User: The target is primosomal replication protein N from Betaproteobacteria, a small protein that binds single-stranded DNA and helps restart stalled replication. The sequence may cover just one domain of it.
Target sequence: MSRNTVVLSGTLIAREDLRHTPAGMPALNFRIGHASEQVEAGRPRSVTLEIDGVALGEVAEKLSRTPMQGEYSFQGFLALRSRQSRLPVMHVNSFELNRG
The site is a mixed surface. Its strands carry Thr11 to Arg15, Arg31, Gly33 to Glu37, Ser46 and Glu50, and its loops add Asp17, Met68 to Glu71 and Asn98 to Gly100. The binder is a nanobody, numbered straight along its chain.
Starting nanobody: QVKLQQSGGGLVQPGGSLRLSCAASESIEGLILMGWYRQAPGNQRELVATISGTGYLNYADSVKGRFTISRDNAKNTVYLQMNNLEPGDTAVYYCNLLIGKPGKKPQTYWGQGTQVTVSS

Predicted complex (target, then binder):
């Protein structure tokens, strides 16, 4: 079974209004901002990154009410925005508040 | 550590313009989000406009097309240009800064607040 699982700590830096698909499924588009320090090839590296996110169903509803200022651990998978796009989007299946 | 100094508020007539400034006391490294919120008496603080570390812009629907957020990295300062002001824009405006530091929880800082009053 091929794996496509991403865990990313970040904040909500933008969030659209909660919408619904034609089938009535809640859907939310948002953007995640991330900053960390990683070790790569034995050397420290500061990493910043922003990535578009999408959530469906109960996760979308919950994220639509989630404070923008908090830090969260997002879990999901990556997919391209469309067949013709090179831009990845993180499809968020779950998230939880990071305690400091 | 980081202090935010706001300026530029005041009293204007409807249709007028104001420019708000928010200067950080230090170089802003690891910027995640910076922007403006506002609070009118009896209301909760609400988002007005934000700019991300990569320049991604977000505006409240009520201010789209009238307000413009911008950044001057050399001065560690963010600006809010407010045009075509309406009485409903009357509020205390707060600058907000969210910074990510490697290995640490993101740090949030608030400015002291600047009163904006739009009245005839």
What should I know before asking about mutations?

Reply: Both the structures and the binding effects are computed, by scoring interfaces that a model generated; nothing here is measured. The starting nanobody is the first reference, and the model can't place it on the target with confidence. Until that changes, contacts can't explain a result.

User: Take the double mutant L98E and P102G, both in CDR3. What does it do?

Reply: Neither Leu98 nor Pro102 has a dependable contact in the reference. The mutant ranks worse, so the reference stays. The new residues aren't placed confidently either, so the cause is open, and the two mutations can't be separated.

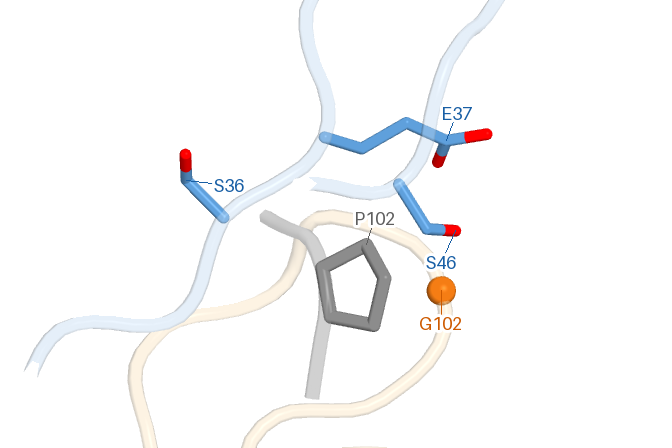
Close-up of P102G near target Ser36, Glu37 and Ser46, with the old side chain in gray, the new one in orange and the target in blue. The close-ups each come from a single predicted structure, whose polar contacts are dashed; some don't hold up in repeat predictions, and the text doesn't count them.

User: What about L33Q in CDR1 together with Y56V in CDR2?

Reply: Again, the model gives no trustworthy contacts for Leu33 or Tyr56 beforehand. The pair is predicted to impair binding, and the reference is kept. One mutation swaps a greasy side chain for a polar one and the other removes an aromatic ring, but nothing here shows which matters.

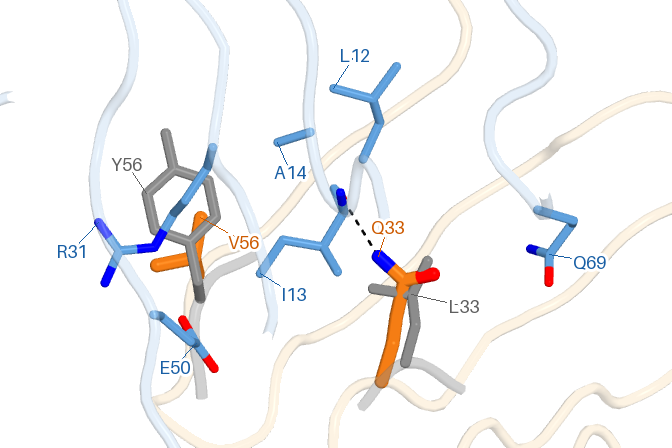
Close-up of L33Q and Y56V, with target Leu12, Ile13, Ala14, Arg31, Glu50 and Gln69 drawn.

User: And P106E alone, late in CDR3?

Reply: Pro106 has no reliably modelled partner at this stage. With Glu there, the modelled interface deteriorates, and the mutation is dropped. The mutant's pose is just as uncertain, so the contacts offer no explanation, though the change does add a negative charge.

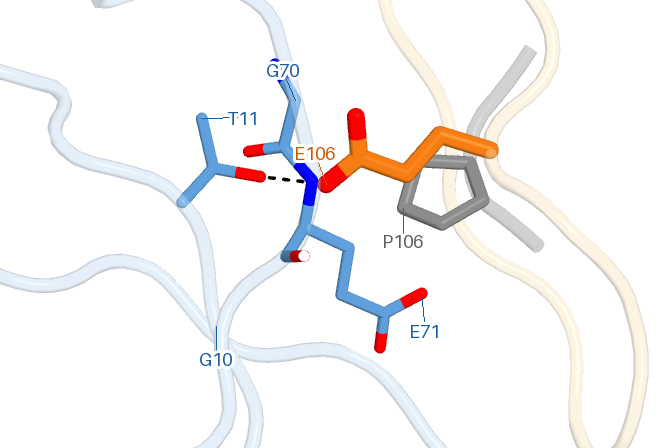
Close-up of P106E, with target Gly10, Thr11, Gly70 and Glu71 drawn.

User: Next, G53A in CDR2 with N96T in CDR3. Both are modest changes.

Reply: Gly53 and Asn96 also lack confident contacts in the reference. Predicted affinity is about level, so the reference doesn't change. Without a clear pose, all one can say is that this pair of small changes is tolerated in the prediction.

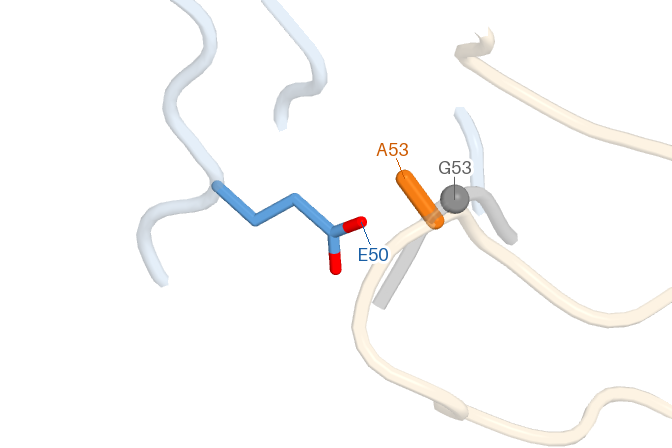
Close-up of G53A beside target Glu50.

User: Now I32L in CDR1 and K105R in CDR3. Each keeps the general character of the side chain.

Reply: Neither Ile32 nor Lys105 starts with a contact that can be trusted. This mutant ranks better and becomes the new reference. Leu32 now sits against the target's Thr11, Gly33 and His34, while Arg105 lies near the target's Arg99, a like-charge pairing that looks unhelpful by itself. The gain belongs to the pair, since neither mutation is tested alone.

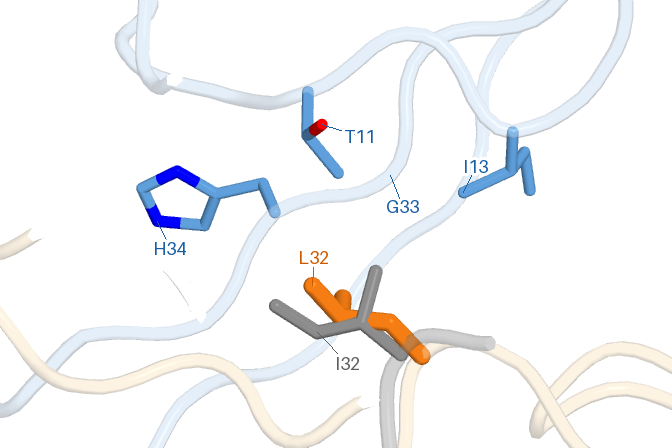
Close-up of I32L, with target Thr11, Ile13, Gly33 and His34 drawn.

User: From that reference, try S52N in CDR2 and L98T in CDR3.

Reply: Contacts can now be read. Ser52 hydrogen-bonds to the target's Glu50, and Leu98 rests on the target's Gln69. The double mutant is computed to be strongly unfavorable, and the reference stands. Neither new residue keeps a confident contact. Asn is bulkier than Ser, and Thr is smaller and more polar than Leu, so either could plausibly contribute.

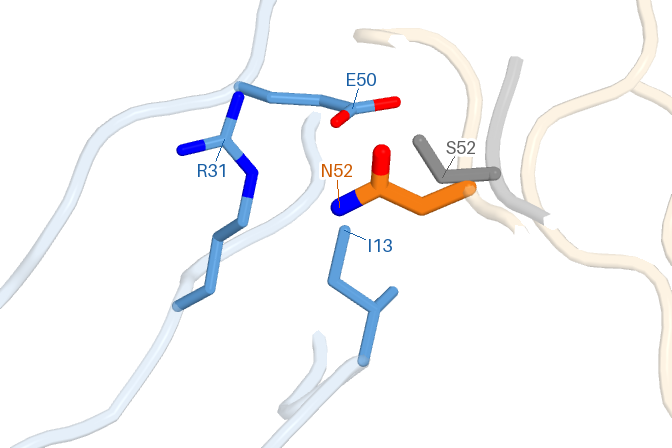
Close-up of S52N laid onto the earlier design's pose, with target Ile13, Arg31 and Glu50 drawn.

User: How about G53Y in CDR2 with K104T in CDR3?

Reply: Gly53 uses its backbone to hydrogen-bond to the target's Glu50, and Lys104 makes only slight contact with the target's Glu71 and Gly100. The outcome is essentially a tie, so the mutations aren't carried forward. Tyr53 keeps the backbone bond and adds contact with the target's Thr48, Thr104 touches as lightly as Lys did, and the binder's Thr54 gains a hydrogen bond to the target's Arg31. These extras bring no predicted benefit, and the contacts don't say why.

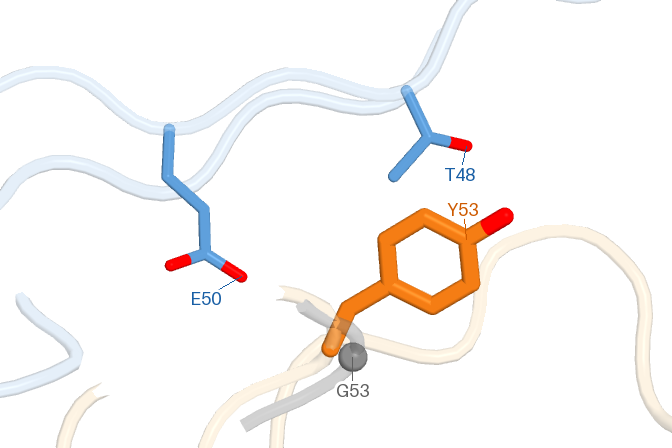
Close-up of G53Y, with target Thr48 and Glu50 drawn.

User: Y56M on its own, then. It trades an aromatic side chain for a flexible greasy one.

Reply: Tyr56, in CDR2, lies against the target's Ala14 and Arg31. Replacing it is predicted to impair binding, and Tyr is retained. Met56 has no confident contact in the model. A likely reason is the loss of the flat aromatic ring, which can cover a small greasy residue and an Arg side chain together.

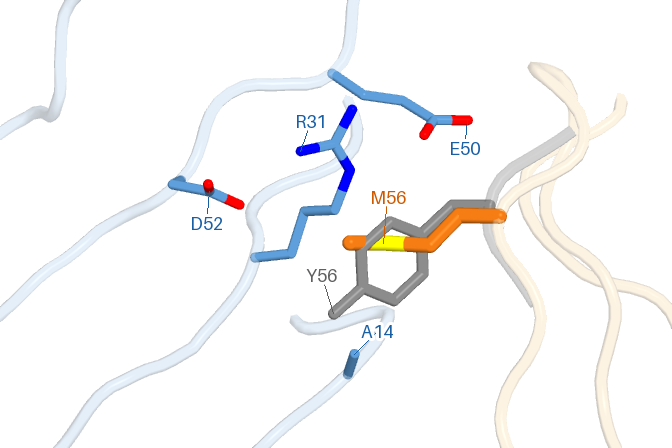
Close-up of Y56M, with target Ala14, Arg31, Glu50 and Asp52 drawn.

User: Would a negative charge do better there? Consider Y56E with R105T.

Reply: The old partners are Ala14 and Arg31 for Tyr56, and for Arg105 the uneasy neighbor Arg99. Predicted affinity is far lower, and the reference is unchanged. Both new residues lose any confident placement. Glu56 could in principle attract Arg31, but it has no aromatic ring. The share due to R105T is unknown.

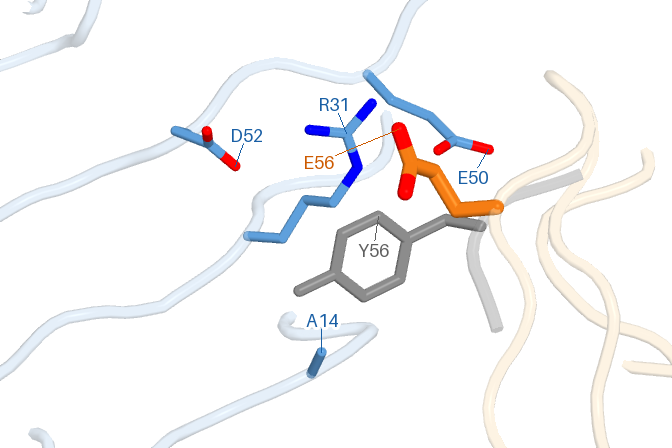
Close-up of Y56E, with target Ala14, Arg31, Glu50 and Asp52 drawn.

User: Then L33E in CDR1 and T54H in CDR2.

Reply: Leu33 only grazes the target's Ile13. Thr54 does more: it hydrogen-bonds to the target's Glu50 through both backbone and side chain, and rests against it too. The modelled interface deteriorates badly, so neither mutation is kept. Both residues lose their confident contacts. A charged Glu is a poor match for greasy Ile13, and His is bulkier than Thr, but the two effects can't be told apart.

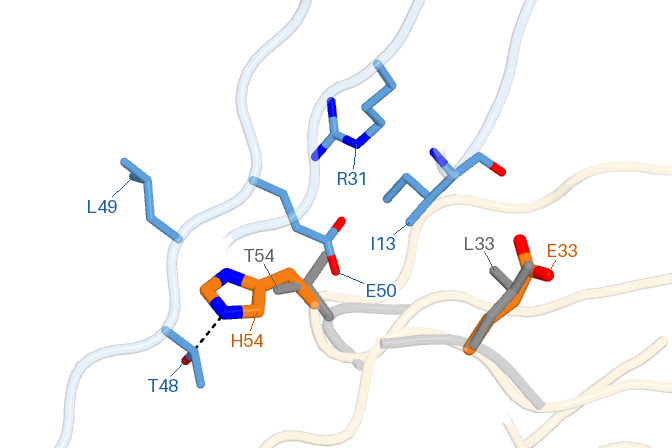
Close-up of L33E and T54H, with target Ile13, Arg31, Thr48, Leu49 and Glu50 drawn.

User: Back to CDR3 with L98I, which only moves a branch in the side chain.

Reply: Leu98 rests on the target's Gln69. The Ile mutant is predicted to improve binding, and it becomes the reference. Ile98 reaches Thr11 as well as Gln69. Elsewhere, Leu33 now sits firmly on Ile13 and Asn96 hydrogen-bonds to Gln69, but Leu32 loses Gly33, Pro102 loses Ser36, and the binder's Asp61 comes near the like-charged Asp17. The broader greasy contact at position 98 probably helps.

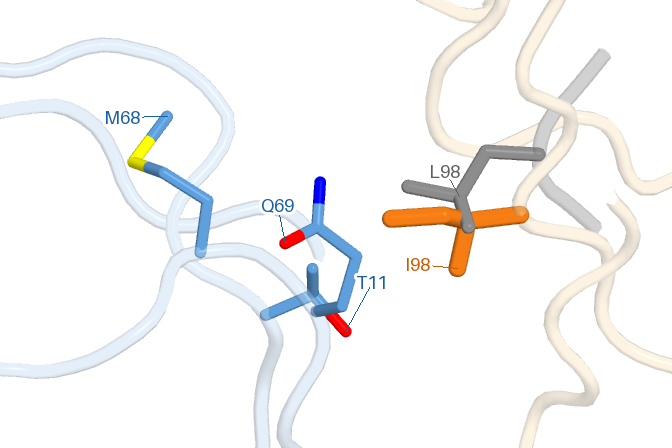
Close-up of L98I, with target Thr11, Met68 and Gln69 drawn.

User: Two conservative swaps next: T54S in CDR2 and R105K in CDR3.

Reply: Thr54 has its two hydrogen bonds and its packing at Glu50, and Arg105 now lies along the target's Arg99 and Gly100. Conservative or not, the pair ranks far worse, and the reference holds. Ser54 keeps both hydrogen bonds but loses the packing. Lys105 merely brushes Glu71. Leu32 regains Gly33, yet Tyr37, Asn96 and Thr108 of the binder all lose contacts with Gln69. Both new side chains offer less surface, which may be part of the cause, but the blame can't be divided.

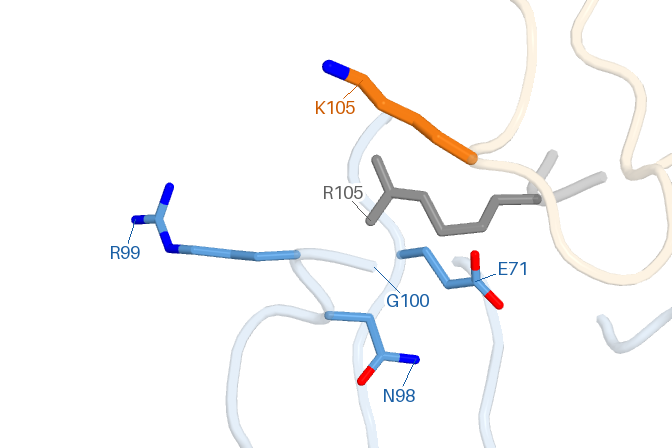
Close-up of R105K, with target Glu71, Asn98, Arg99 and Gly100 drawn.

User: What does Y56Q do, given that Gln can hydrogen-bond?

Reply: Tyr56 still covers Ala14 and Arg31. The mutant is computed to be unfavorable, and Tyr stays. Gln56 does hydrogen-bond to Arg31 and lie against it, but it abandons Ala14. Leu32 regains Gly33, and Arg105 gains a salt bridge with Glu71 and contact with Asn98, yet the ranking still falls. The missing aromatic surface again seems the simplest explanation.

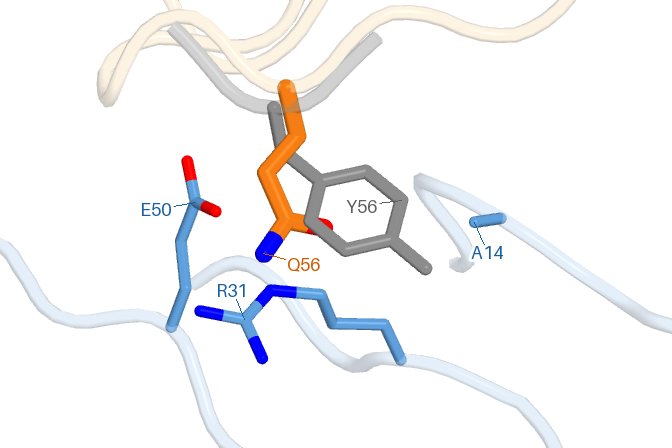
Close-up of Y56Q, with target Ala14, Arg31 and Glu50 drawn.

User: And L33R combined with T54S?

Reply: Leu33 is resting on Ile13, and Thr54 is bonded to and packed on Glu50. Predicted binding is much weaker, and the mutations are set aside. Neither Arg33 nor Ser54 is placed confidently. A charged side chain facing Ile13 is a plausible problem, though T54S may share the blame.

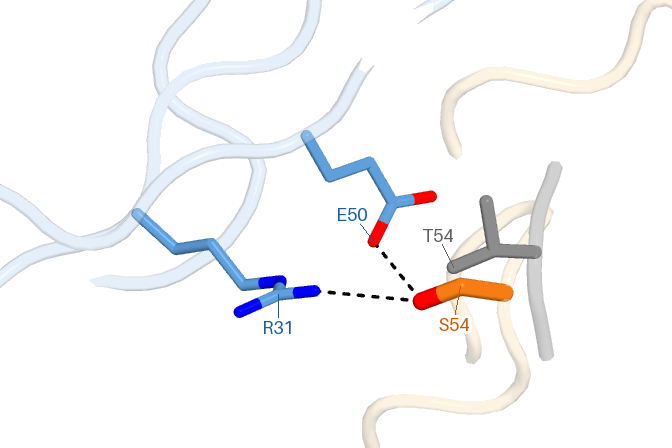
Close-up of T54S, with target Arg31 and Glu50 drawn.

User: Can S52N be judged alone?

Reply: Yes, this mutant isolates it. Ser52 hydrogen-bonds to Glu50 in the reference, and with Asn there the design ranks far worse, so Ser remains. The contact with Glu50 is no longer confidently modelled. Asn is also polar, so the trouble may be its larger size.

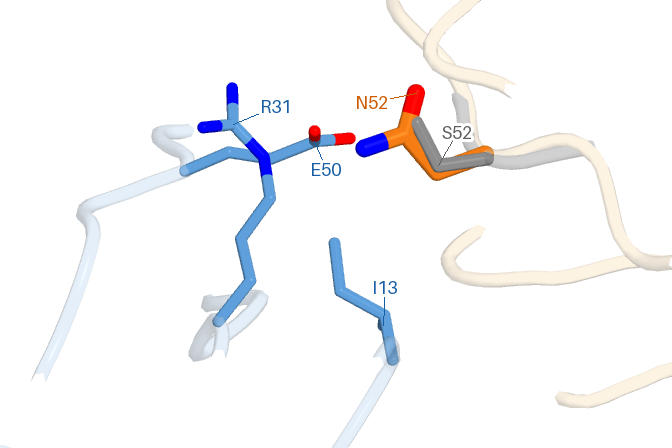
Close-up of S52N laid onto the earlier design's pose, with target Ile13, Arg31 and Glu50 drawn.

User: T54V keeps the branched shape of Thr but removes the hydroxyl. How does it fare?

Reply: Thr54 holds Glu50 by backbone bond, side-chain bond and packing. The Val mutant is predicted to bind less well, and the reference is kept. Val54 retains the backbone bond and the packing but loses the side-chain hydrogen bond. That loss is the likely reason, and a new salt bridge from Arg105 to Glu71 doesn't make up for it.

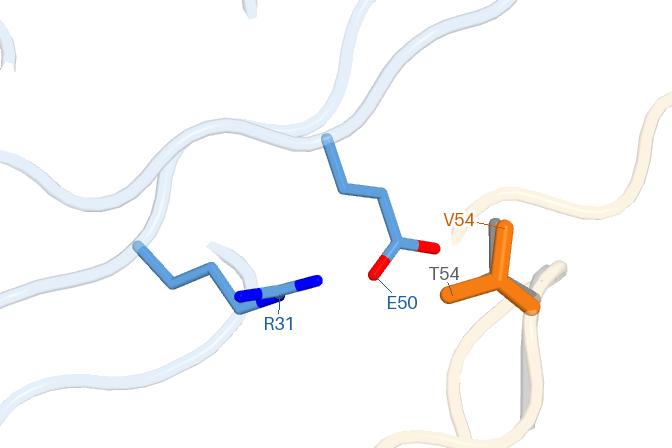
Close-up of T54V, with target Arg31 and Glu50 drawn.

User: Could S52R meet Glu50 with a positive charge? It comes with P106D.

Reply: Ser52 hydrogen-bonds to Glu50, and Pro106 sits on Glu71. The modelled interface deteriorates sharply, so both mutations are rejected. Neither Arg52 nor Asp106 has a confident contact. Arg is far larger than Ser, and Asp brings a negative charge towards Glu71; both are plausible faults, not separable here.

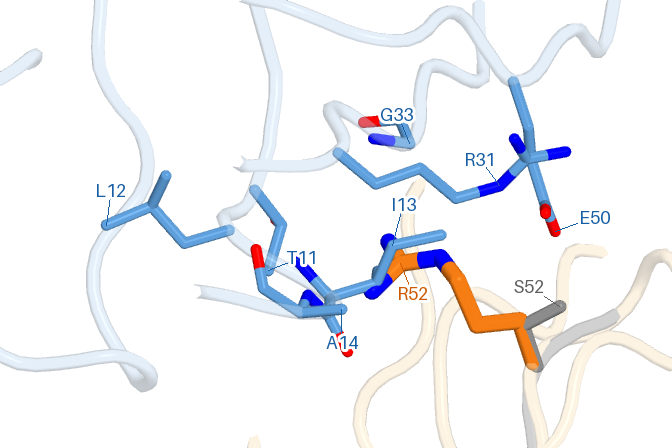
Close-up of S52R laid onto the earlier design's pose, with target Thr11, Leu12, Ile13, Ala14, Arg31, Gly33 and Glu50 drawn.

User: L33I is gentler, since it stays greasy.

Reply: Leu33 rests on Ile13. Even so, the mutant ranks far worse, and Leu is retained. Ile33 has no confident contact. Leu and Ile are equally greasy and the same size, so side-chain shape may matter here, but the contacts alone don't explain so large a drop.

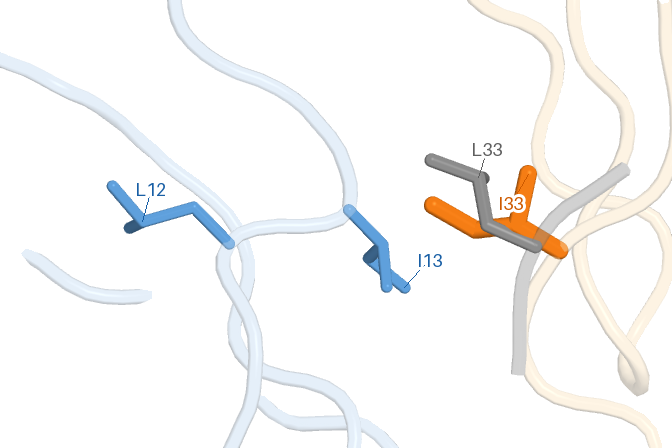
Close-up of L33I, with target Leu12 and Ile13 drawn.

User: Last in CDR3, G100W puts the largest side chain where there is none.

Reply: The binder's Gly100 has no steady contact with the target. With Trp, predicted affinity is far higher, and this mutant becomes the reference. Trp100 lies across Ala35, Ser36, Glu37 and Ser46. Arg105 also gains a salt bridge with Glu71 and contact with Asn98, while leaving the target's Gly100. The likely reason is the broad aromatic surface now covering a patch that Gly couldn't reach.

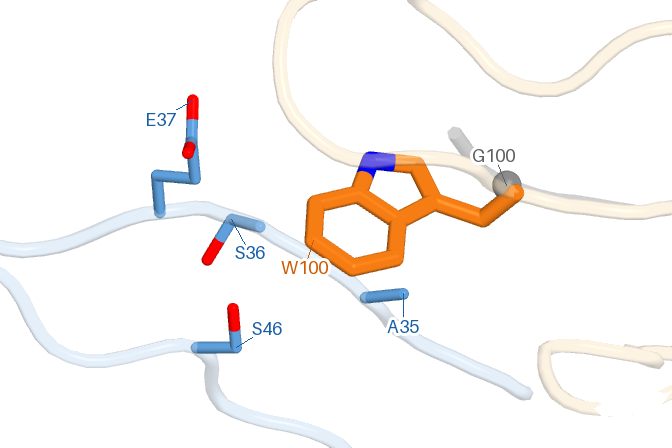
Close-up of G100W, with target Ala35, Ser36, Glu37 and Ser46 drawn.

User: Which design is the overall best, and how does it compare with the start?

Reply: It is this last reference, carrying I32L, L98I, G100W and K105R. It ranks far better than the starting nanobody, and its modelled interface is held with moderate confidence.
Final nanobody: QVKLQQSGGGLVQPGGSLRLSCAASESIEGLLLMGWYRQAPGNQRELVATISGTGYLNYADSVKGRFTISRDNAKNTVYLQMNNLEPGDTAVYYCNLIIWKPGKRPQTYWGQGTQVTVSS

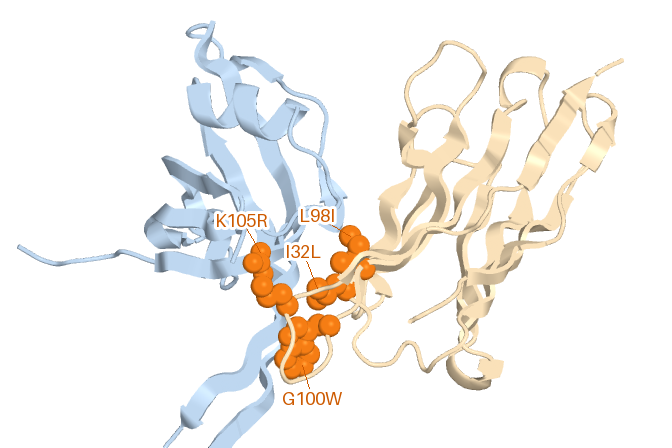
The whole final complex, with the target in pale blue, the binder in pale orange and the side chains that differ from the start as orange spheres.

User: So what does this target want from a binder?

Reply: The predictions favor a CDR2 that fits closely around Glu50 and Arg31. Position 52 wants a small Ser that hydrogen-bonds to Glu50; Asn alone is strongly unfavorable, and Arg fails in combination. Position 54 wants Thr, which offers both a hydroxyl and packing: Val loses the side-chain bond and ranks worse, while Ser and His fail only alongside other mutations. Position 56 wants the aromatic Tyr over Ala14 and Arg31, as Met and Gln each rank worse alone. Position 53 is forgiving, since its bond to Glu50 comes from the backbone.

In CDR1, Leu33 suits Ile13, and even Ile is a poor substitute. Polar or charged residues there also rank worse, though always in company.

In CDR3, a greasy Ile98 suits Thr11 and Gln69, and a broad Trp100 covers Ala35 to Glu37 and Ser46. Arg105 can pair with Glu71 despite its neighbor Arg99; its advantage over Lys is likely but never isolated, and the same doubt applies to Leu32. Pro106 is best left beside Glu71, because Glu ranks worse there and Asp fares badly in a pair.

In short, the predictions favor filling empty surface with aromatic or greasy side chains, keeping the small polar residues that hold Glu50, and avoiding bulk at position 52, charge at position 33 and negative charge at position 106. Whether any of these designs really binds remains unknown.